The binder covers a patch of antibiotic biosynthesis monooxygenase, from Actinomycetes, where a helical stretch lies beside a strand and the loop leading into it. The patch mixes nonpolar side chains, charged groups and exposed backbone. The binder is a nanobody (VHH) of 121 residues, and it reaches this surface with its three variable loops, CDR1, CDR2 and CDR3. Every structure and every verdict on binding here comes from computation, not from measurement.

Target sequence: MKIEKLCAVEQAALTVRPGTQPDFEVAVEKGIDILARADGFRWAHLLHGHEAPDTYVLLVGWDSVEHHTVGFAGSELFVEWRAQIAPFLAGAPTVAHYTPT

Starting binder: EVQLVESGGGVVQPGGSLRLSCAASGFTFELLIMYWYRQAAGIERELIASIGADGTARYVKSVKGRFTISRDNSENTMYLQMNSLRAEDTGLYYCATYLYSLERRRFVDHWGQGTLVTVSS

Residues are numbered sequentially along each chain, not by an antibody scheme. Each step changes the reference, meaning the best design so far, and is compared with it.

Step 1 is S50Q in CDR2, where the binder's Ser50 hydrogen-bonds to target Glu76. Predicted call: no real difference. Gln50 gives up that bond and rests against target Val79. The backbone bond from binder Ala53 to target Gly74 also goes, as does the salt bridge from binder Arg58 to target Glu80. The new packing may offset these losses. The starting design stays the reference.

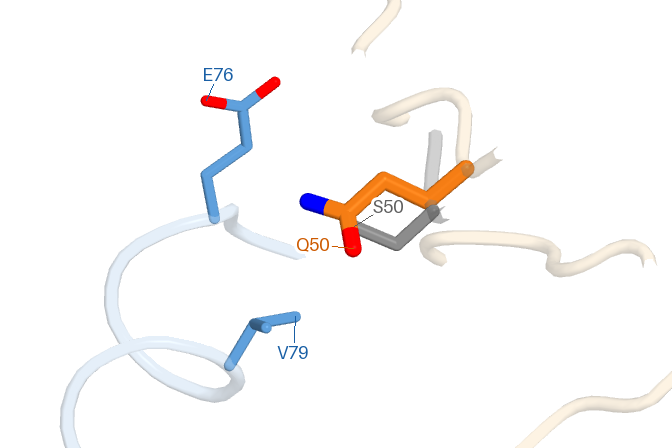
S50Q beside target Glu76 and Val79, with the old side chain in gray, the new one in orange and target residues in blue. In every panel, a dashed line is a polar contact in that particular model; a bond that most other predictions lack is treated as absent in the text.

Step 2 is Y98D in CDR3, replacing a tyrosine that lies against target Phe78 and Arg82. Set against the reference, this variant is predicted to be a far weaker binder. The model finds no dependable placement for it. Aspartate could in principle pair with the arginine, but putting a charge beside Phe78 and removing nonpolar contact probably costs more.

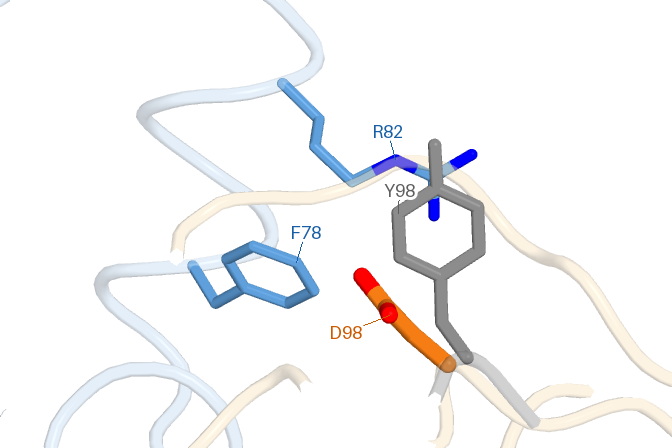
Y98D, overlaid on the reference pose, with target Phe78 and Arg82.

Step 3 combines D54S in CDR2 with R105P in CDR3. Asp54 has no consistent contact with the target, while the backbone of Arg105 hydrogen-bonds to that of target Val95. The modeling suggests that the pair greatly loosens binding, and the variant's pose is uncertain. Proline lacks an amide hydrogen and restricts the backbone, so it could disrupt the pairing with the target strand, although neither change is tested alone.

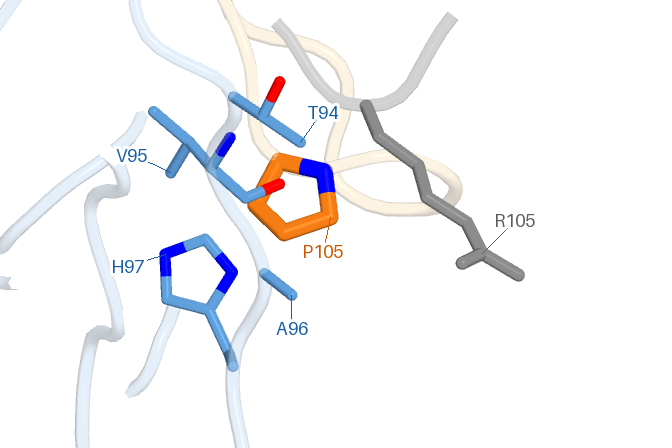
R105P, overlaid on the reference pose, along target Thr94, Val95, Ala96 and His97.

Step 4 is F107W. In CDR3, Phe107 sits among target His68, Ala73 and Phe78. With this change, predicted binding suffers badly, and no reliable complex emerges. Tryptophan keeps the aromatic character but adds a second ring, which may be more than the space among these helical residues can take.

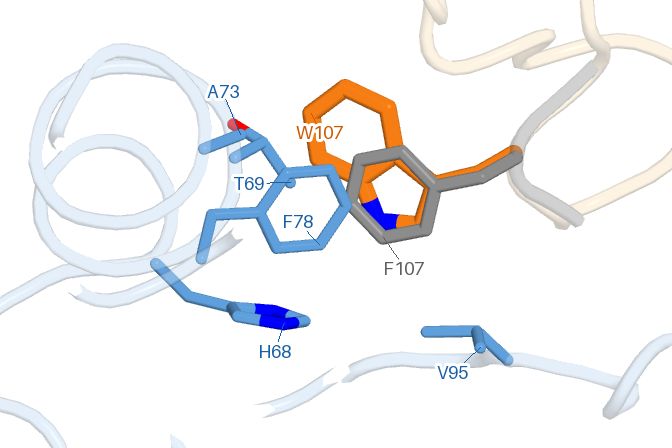
F107W, overlaid on the reference pose, among target His68, Thr69, Ala73, Phe78 and Val95.

Step 5 is R106W, at a CDR3 arginine that only grazes target Ala92, Pro93 and Val95. Following the change, computed binding is severely impaired. The variant cannot be placed with confidence, and the arginine's light contacts do not explain so large a loss. A rigid, bulky ring might crowd the target or alter the shape of CDR3.

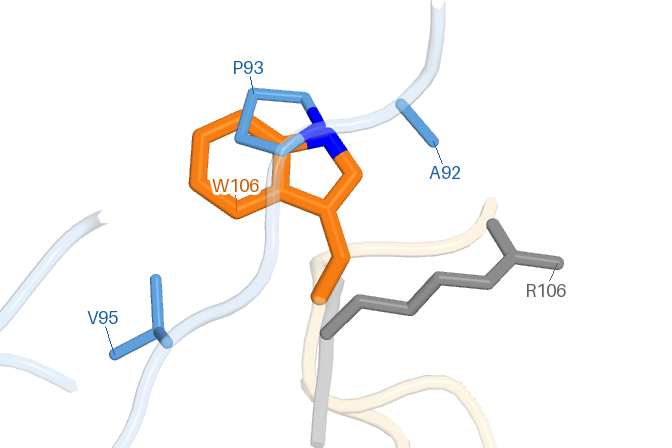
R106W next to target Ala92, Pro93 and Val95.

Step 6 is I33Y in CDR1, where Ile33 contacts target Gly74, Glu76 and Val79. The change leaves the binder's predicted hold looser. Tyr33 keeps Gly74 and Glu76 but trades Val79 for target Ser75. In CDR2, Ala53 loses its backbone bond to Gly74 and Thr56 comes away from Glu76, suggesting that the larger ring pushes this neighboring loop off the target.

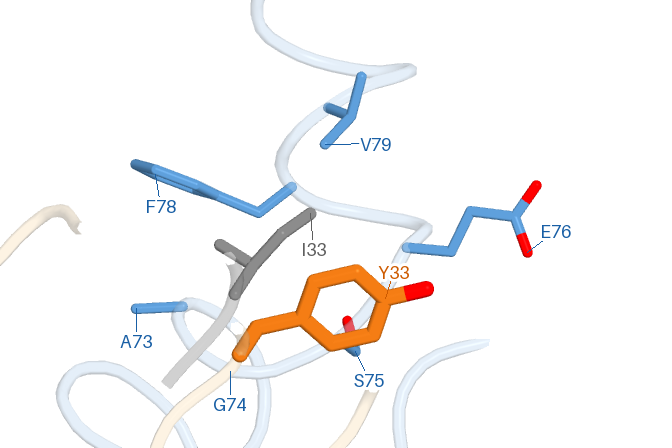
I33Y with the target stretch that includes Gly74, Ser75, Glu76 and Val79.

Step 7 pairs R58Y in CDR2 with Y98Q in CDR3. Arg58 lies against target Glu76 and forms salt bridges with it and Glu80, while Tyr98 contacts target Phe78 and Arg82. Predicted call: worse. The new contacts are too uncertain to read. Either the loss of a positive charge beside the glutamates or the arrival of a polar amide beside Phe78 could be responsible.

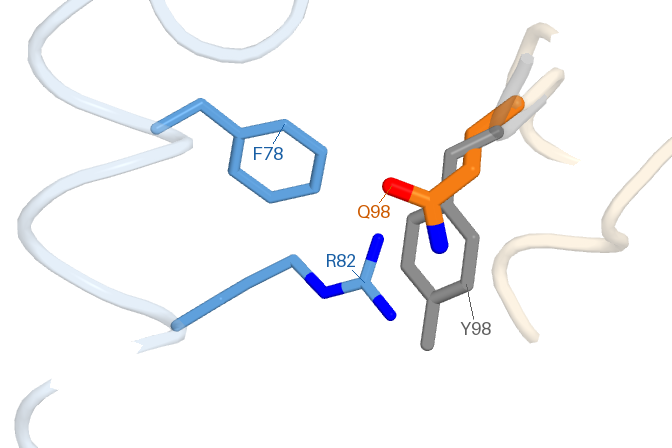
Y98Q facing target Phe78 and Arg82.

Step 8 combines A53D in CDR2 with Y100W in CDR3. Ala53 bonds backbone to backbone with target Gly74. Tyr100 rests on target Thr69, Val95 and His97 and hydrogen-bonds to the Val95 backbone. Against the reference, the variant is expected to be a much weaker binder, and it has no settled pose. Tryptophan may be unable to reproduce the tyrosine's fit and bond, and aspartate brings a charge close to the target backbone. Their effects cannot be separated here.

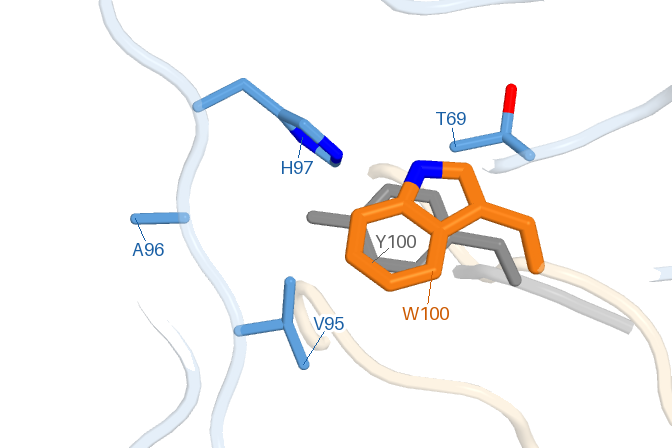
Y100W beside target Thr69, Val95, Ala96 and His97.

Step 9 is G52A, at a CDR2 glycine whose backbone hydrogen-bonds to target Glu76. The modeled complex suggests that the change tightens binding. Ala52 now presses against target Ser75, and the earlier bond is no longer seen. The added methyl group plausibly fills a small gap, and it may also steady the loop, since alanine is less flexible than glycine. G52A is carried forward into the reference.

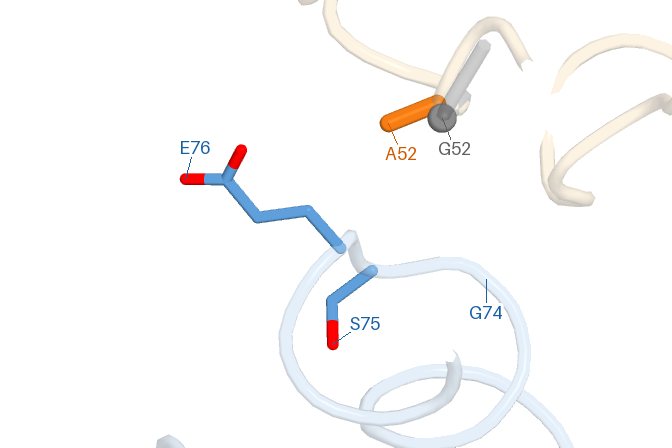
G52A against target Gly74, Ser75 and Glu76.

Step 10 is F107E, at the CDR3 ring that lies among target His68, Ala73 and Phe78. Here predicted binding suffers heavily, with no trustworthy pose to inspect. Glutamate removes the ring and brings a charge to a largely nonpolar site. Together with F107W, this suggests that the site is selective for both size and chemistry.

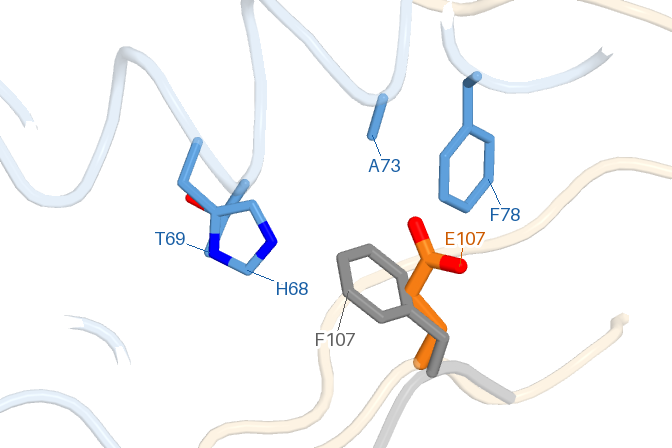
F107E, overlaid on the reference pose, among target His68, Thr69, Ala73 and Phe78.

Step 11 is R106Q, replacing the CDR3 arginine that brushes target Ala92, Pro93 and Val95. Following the change, the modeled complex shows essentially unchanged binding. Gln106 makes similarly faint contact, with target Ala92, Pro93 and Thr94. The positive charge thus seems dispensable, which points to bulk or shape as the trouble with tryptophan. The reference keeps Arg106.

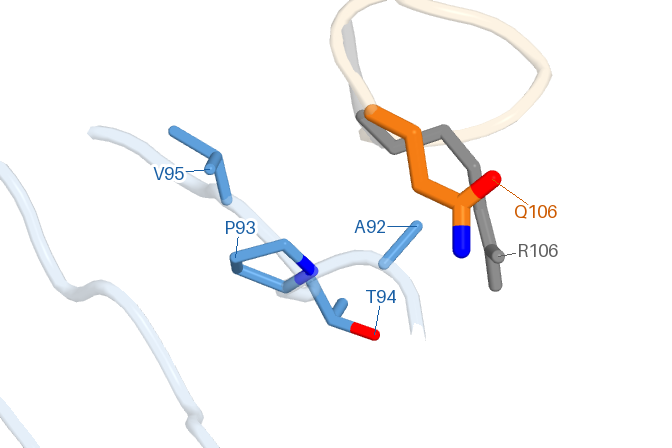
R106Q near target Ala92, Pro93, Thr94 and Val95.

Step 12 joins S50V in CDR2 to Y100A in CDR3. In the current reference, Ser50 only skims target Val79, while Tyr100 keeps its contacts with target Thr69, Val95 and His97 and its bond to the Val95 backbone. The pair leaves the predicted hold far looser, and the binder's position is unresolved. Losing the tyrosine's ring and hydroxyl is the likelier cause, though a contribution from Val50 cannot be excluded.

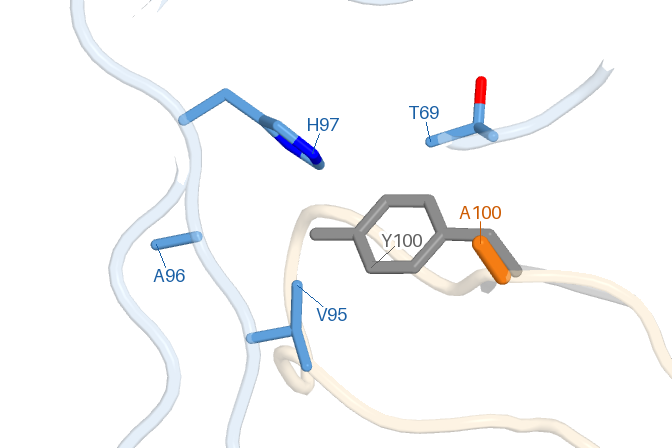
Y100A, overlaid on the reference pose, with target Thr69, Val95, Ala96 and His97.

Step 13 is L32F in CDR1, where Leu32 just reaches target Gly74. Predicted call: better. Phe32 settles against target Val70, which the binder's Leu31 also contacts. The ring seems to turn a marginal position into useful nonpolar packing on the helix. L32F joins G52A in the reference.

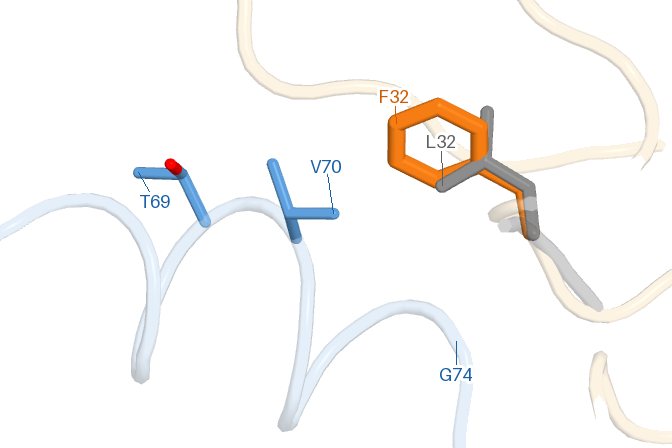
L32F beside target Thr69, Val70 and Gly74.

Step 14 is L31V, shortening the CDR1 leucine that rests on target Val70. Set against the reference, the variant is computed to be a roughly equivalent binder. Val31 still reaches Val70, so the smaller side chain apparently does the same job. The change is not kept.

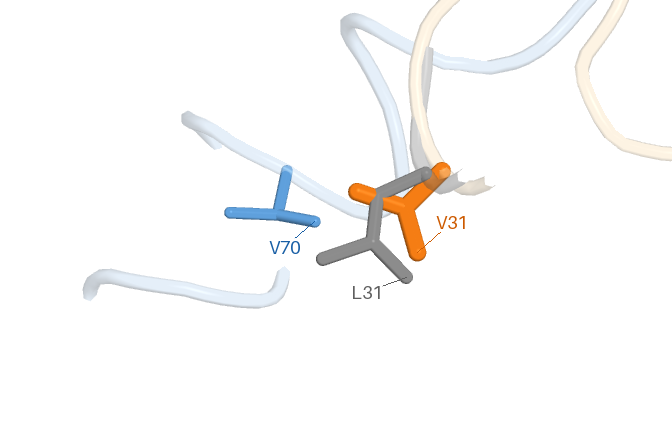
L31V next to target Val70.

Step 15 changes two CDR3 neighbors, R105V and R106Y. Arg105 pairs its backbone with target Val95, and Arg106 lightly touches target Ala92, Pro93 and Val95. The modeled complex suggests that the pair loosens binding sharply. Yet Val105 keeps the backbone bond and adds contact with target Thr94 and Ala96, while Tyr106 sits more closely on Ala92, Pro93 and Val95. These contacts do not account for the result. An aromatic residue at position 106 is a feature shared with step 5, but Val105 may also play a part.

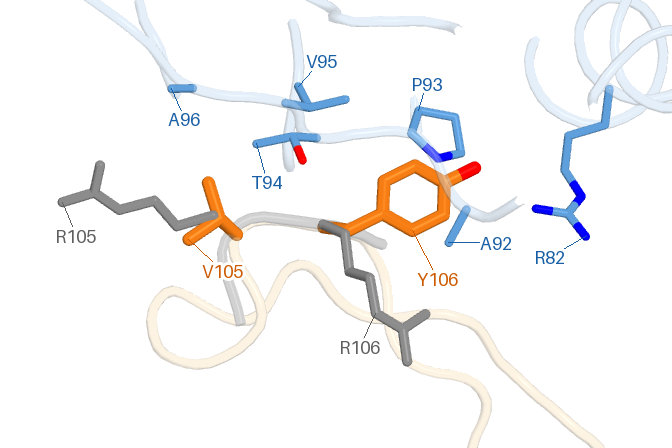
R105V and R106Y with target Arg82 and the stretch from Ala92 to Ala96.

Step 16 is L31Y, putting a ring in place of the CDR1 leucine on target Val70. In this case, predicted binding is essentially unaffected. Tyr31 contacts Val70 as leucine and valine do, which suggests an open position with room for side chains of different sizes. Leu31 stays in the reference.

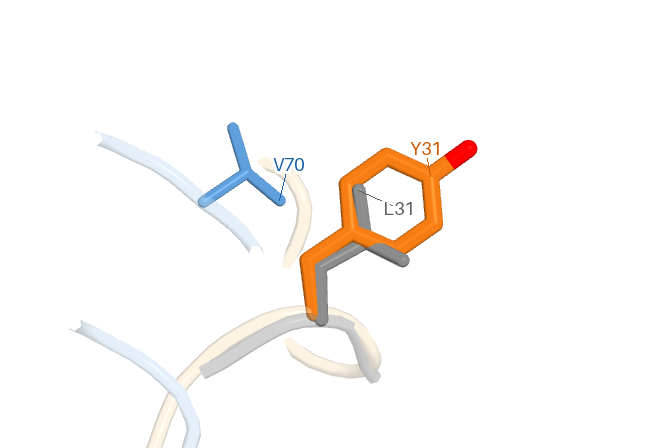
L31Y next to target Val70.

Step 17 combines I33V in CDR1 with Y98V in CDR3. In the reference, Ile33 contacts target Gly74 and Val79, and Tyr98 lies against target Phe78 and Arg82. Following the two changes, the modeled complex shows greatly improved binding. Each valine keeps its predecessor's partners. Elsewhere, binder Ala52 and Thr56 gain contact with target Glu76, and binder Asp109 forms a salt bridge with target Arg82, while binder Arg58 loses its bridge to target Glu80. The smaller side chains may let the loops seat more closely and give Asp109 access to the arginine, but neither change can be credited alone. Both are carried forward.

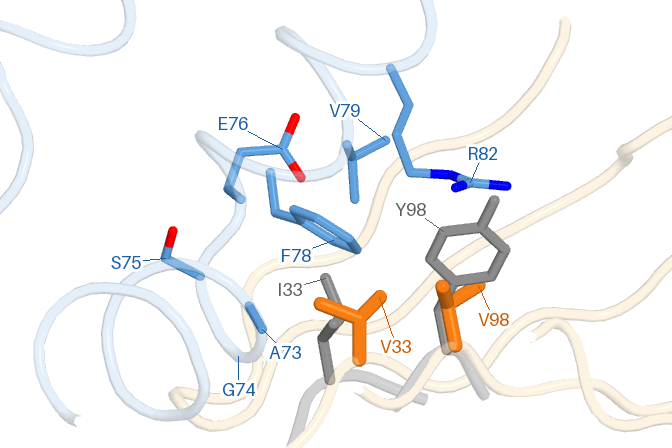
I33V and Y98V with the target surface that includes Gly74, Glu76, Phe78, Val79 and Arg82.

The best design of the series carries L32F, I33V, G52A and Y98V. It is predicted to bind far better than the start, and its interface is modeled with confidence.

Final binder: EVQLVESGGGVVQPGGSLRLSCAASGFTFELFVMYWYRQAAGIERELIASIAADGTARYVKSVKGRFTISRDNSENTMYLQMNSLRAEDTGLYYCATVLYSLERRRFVDHWGQGTLVTVSS

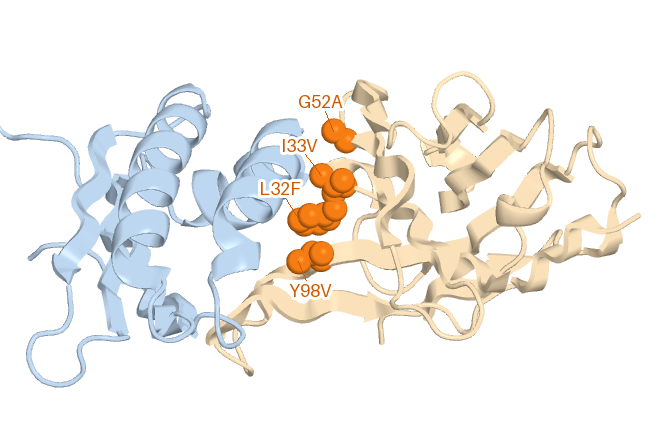
The whole final complex, with the target in pale blue, the binder in pale orange and the side chains changed by L32F, I33V, G52A and Y98V as orange spheres.

For this target, the predictions favor a CDR3 that spans the helical surface and the strand. Binder Phe107 fits among target His68, Ala73 and Phe78, where neither a larger ring nor an acid substitutes for it. Binder Tyr100 packs against target Thr69, Val95 and His97, and both it and the backbone of binder Arg105 hydrogen-bond to the Val95 backbone. Variants that replace either residue fare much worse, although each also carries a second change.

Along the helices, the predictions favor compact nonpolar side chains: alanine at binder position 52, against target Ser75 and Glu76, and valines together at 33 and 98, against target Val79 and Phe78 respectively. A phenylalanine at binder position 32 adds packing on target Val70 and, in the final model, Ala73. Binder Tyr35, never varied, also rests on Val79. Complementary charges accompany this packing, with binder Arg58 meeting target Glu76 and binder Asp109 meeting target Arg82.

Binder position 31 accepts leucine, valine or tyrosine, and positions 50 and 106 tolerate glutamine. The predictions argue against acids at 98 and 107, tyrosine at 33, tryptophan at 107, bulky aromatics at 106 and, less certainly, proline at 105.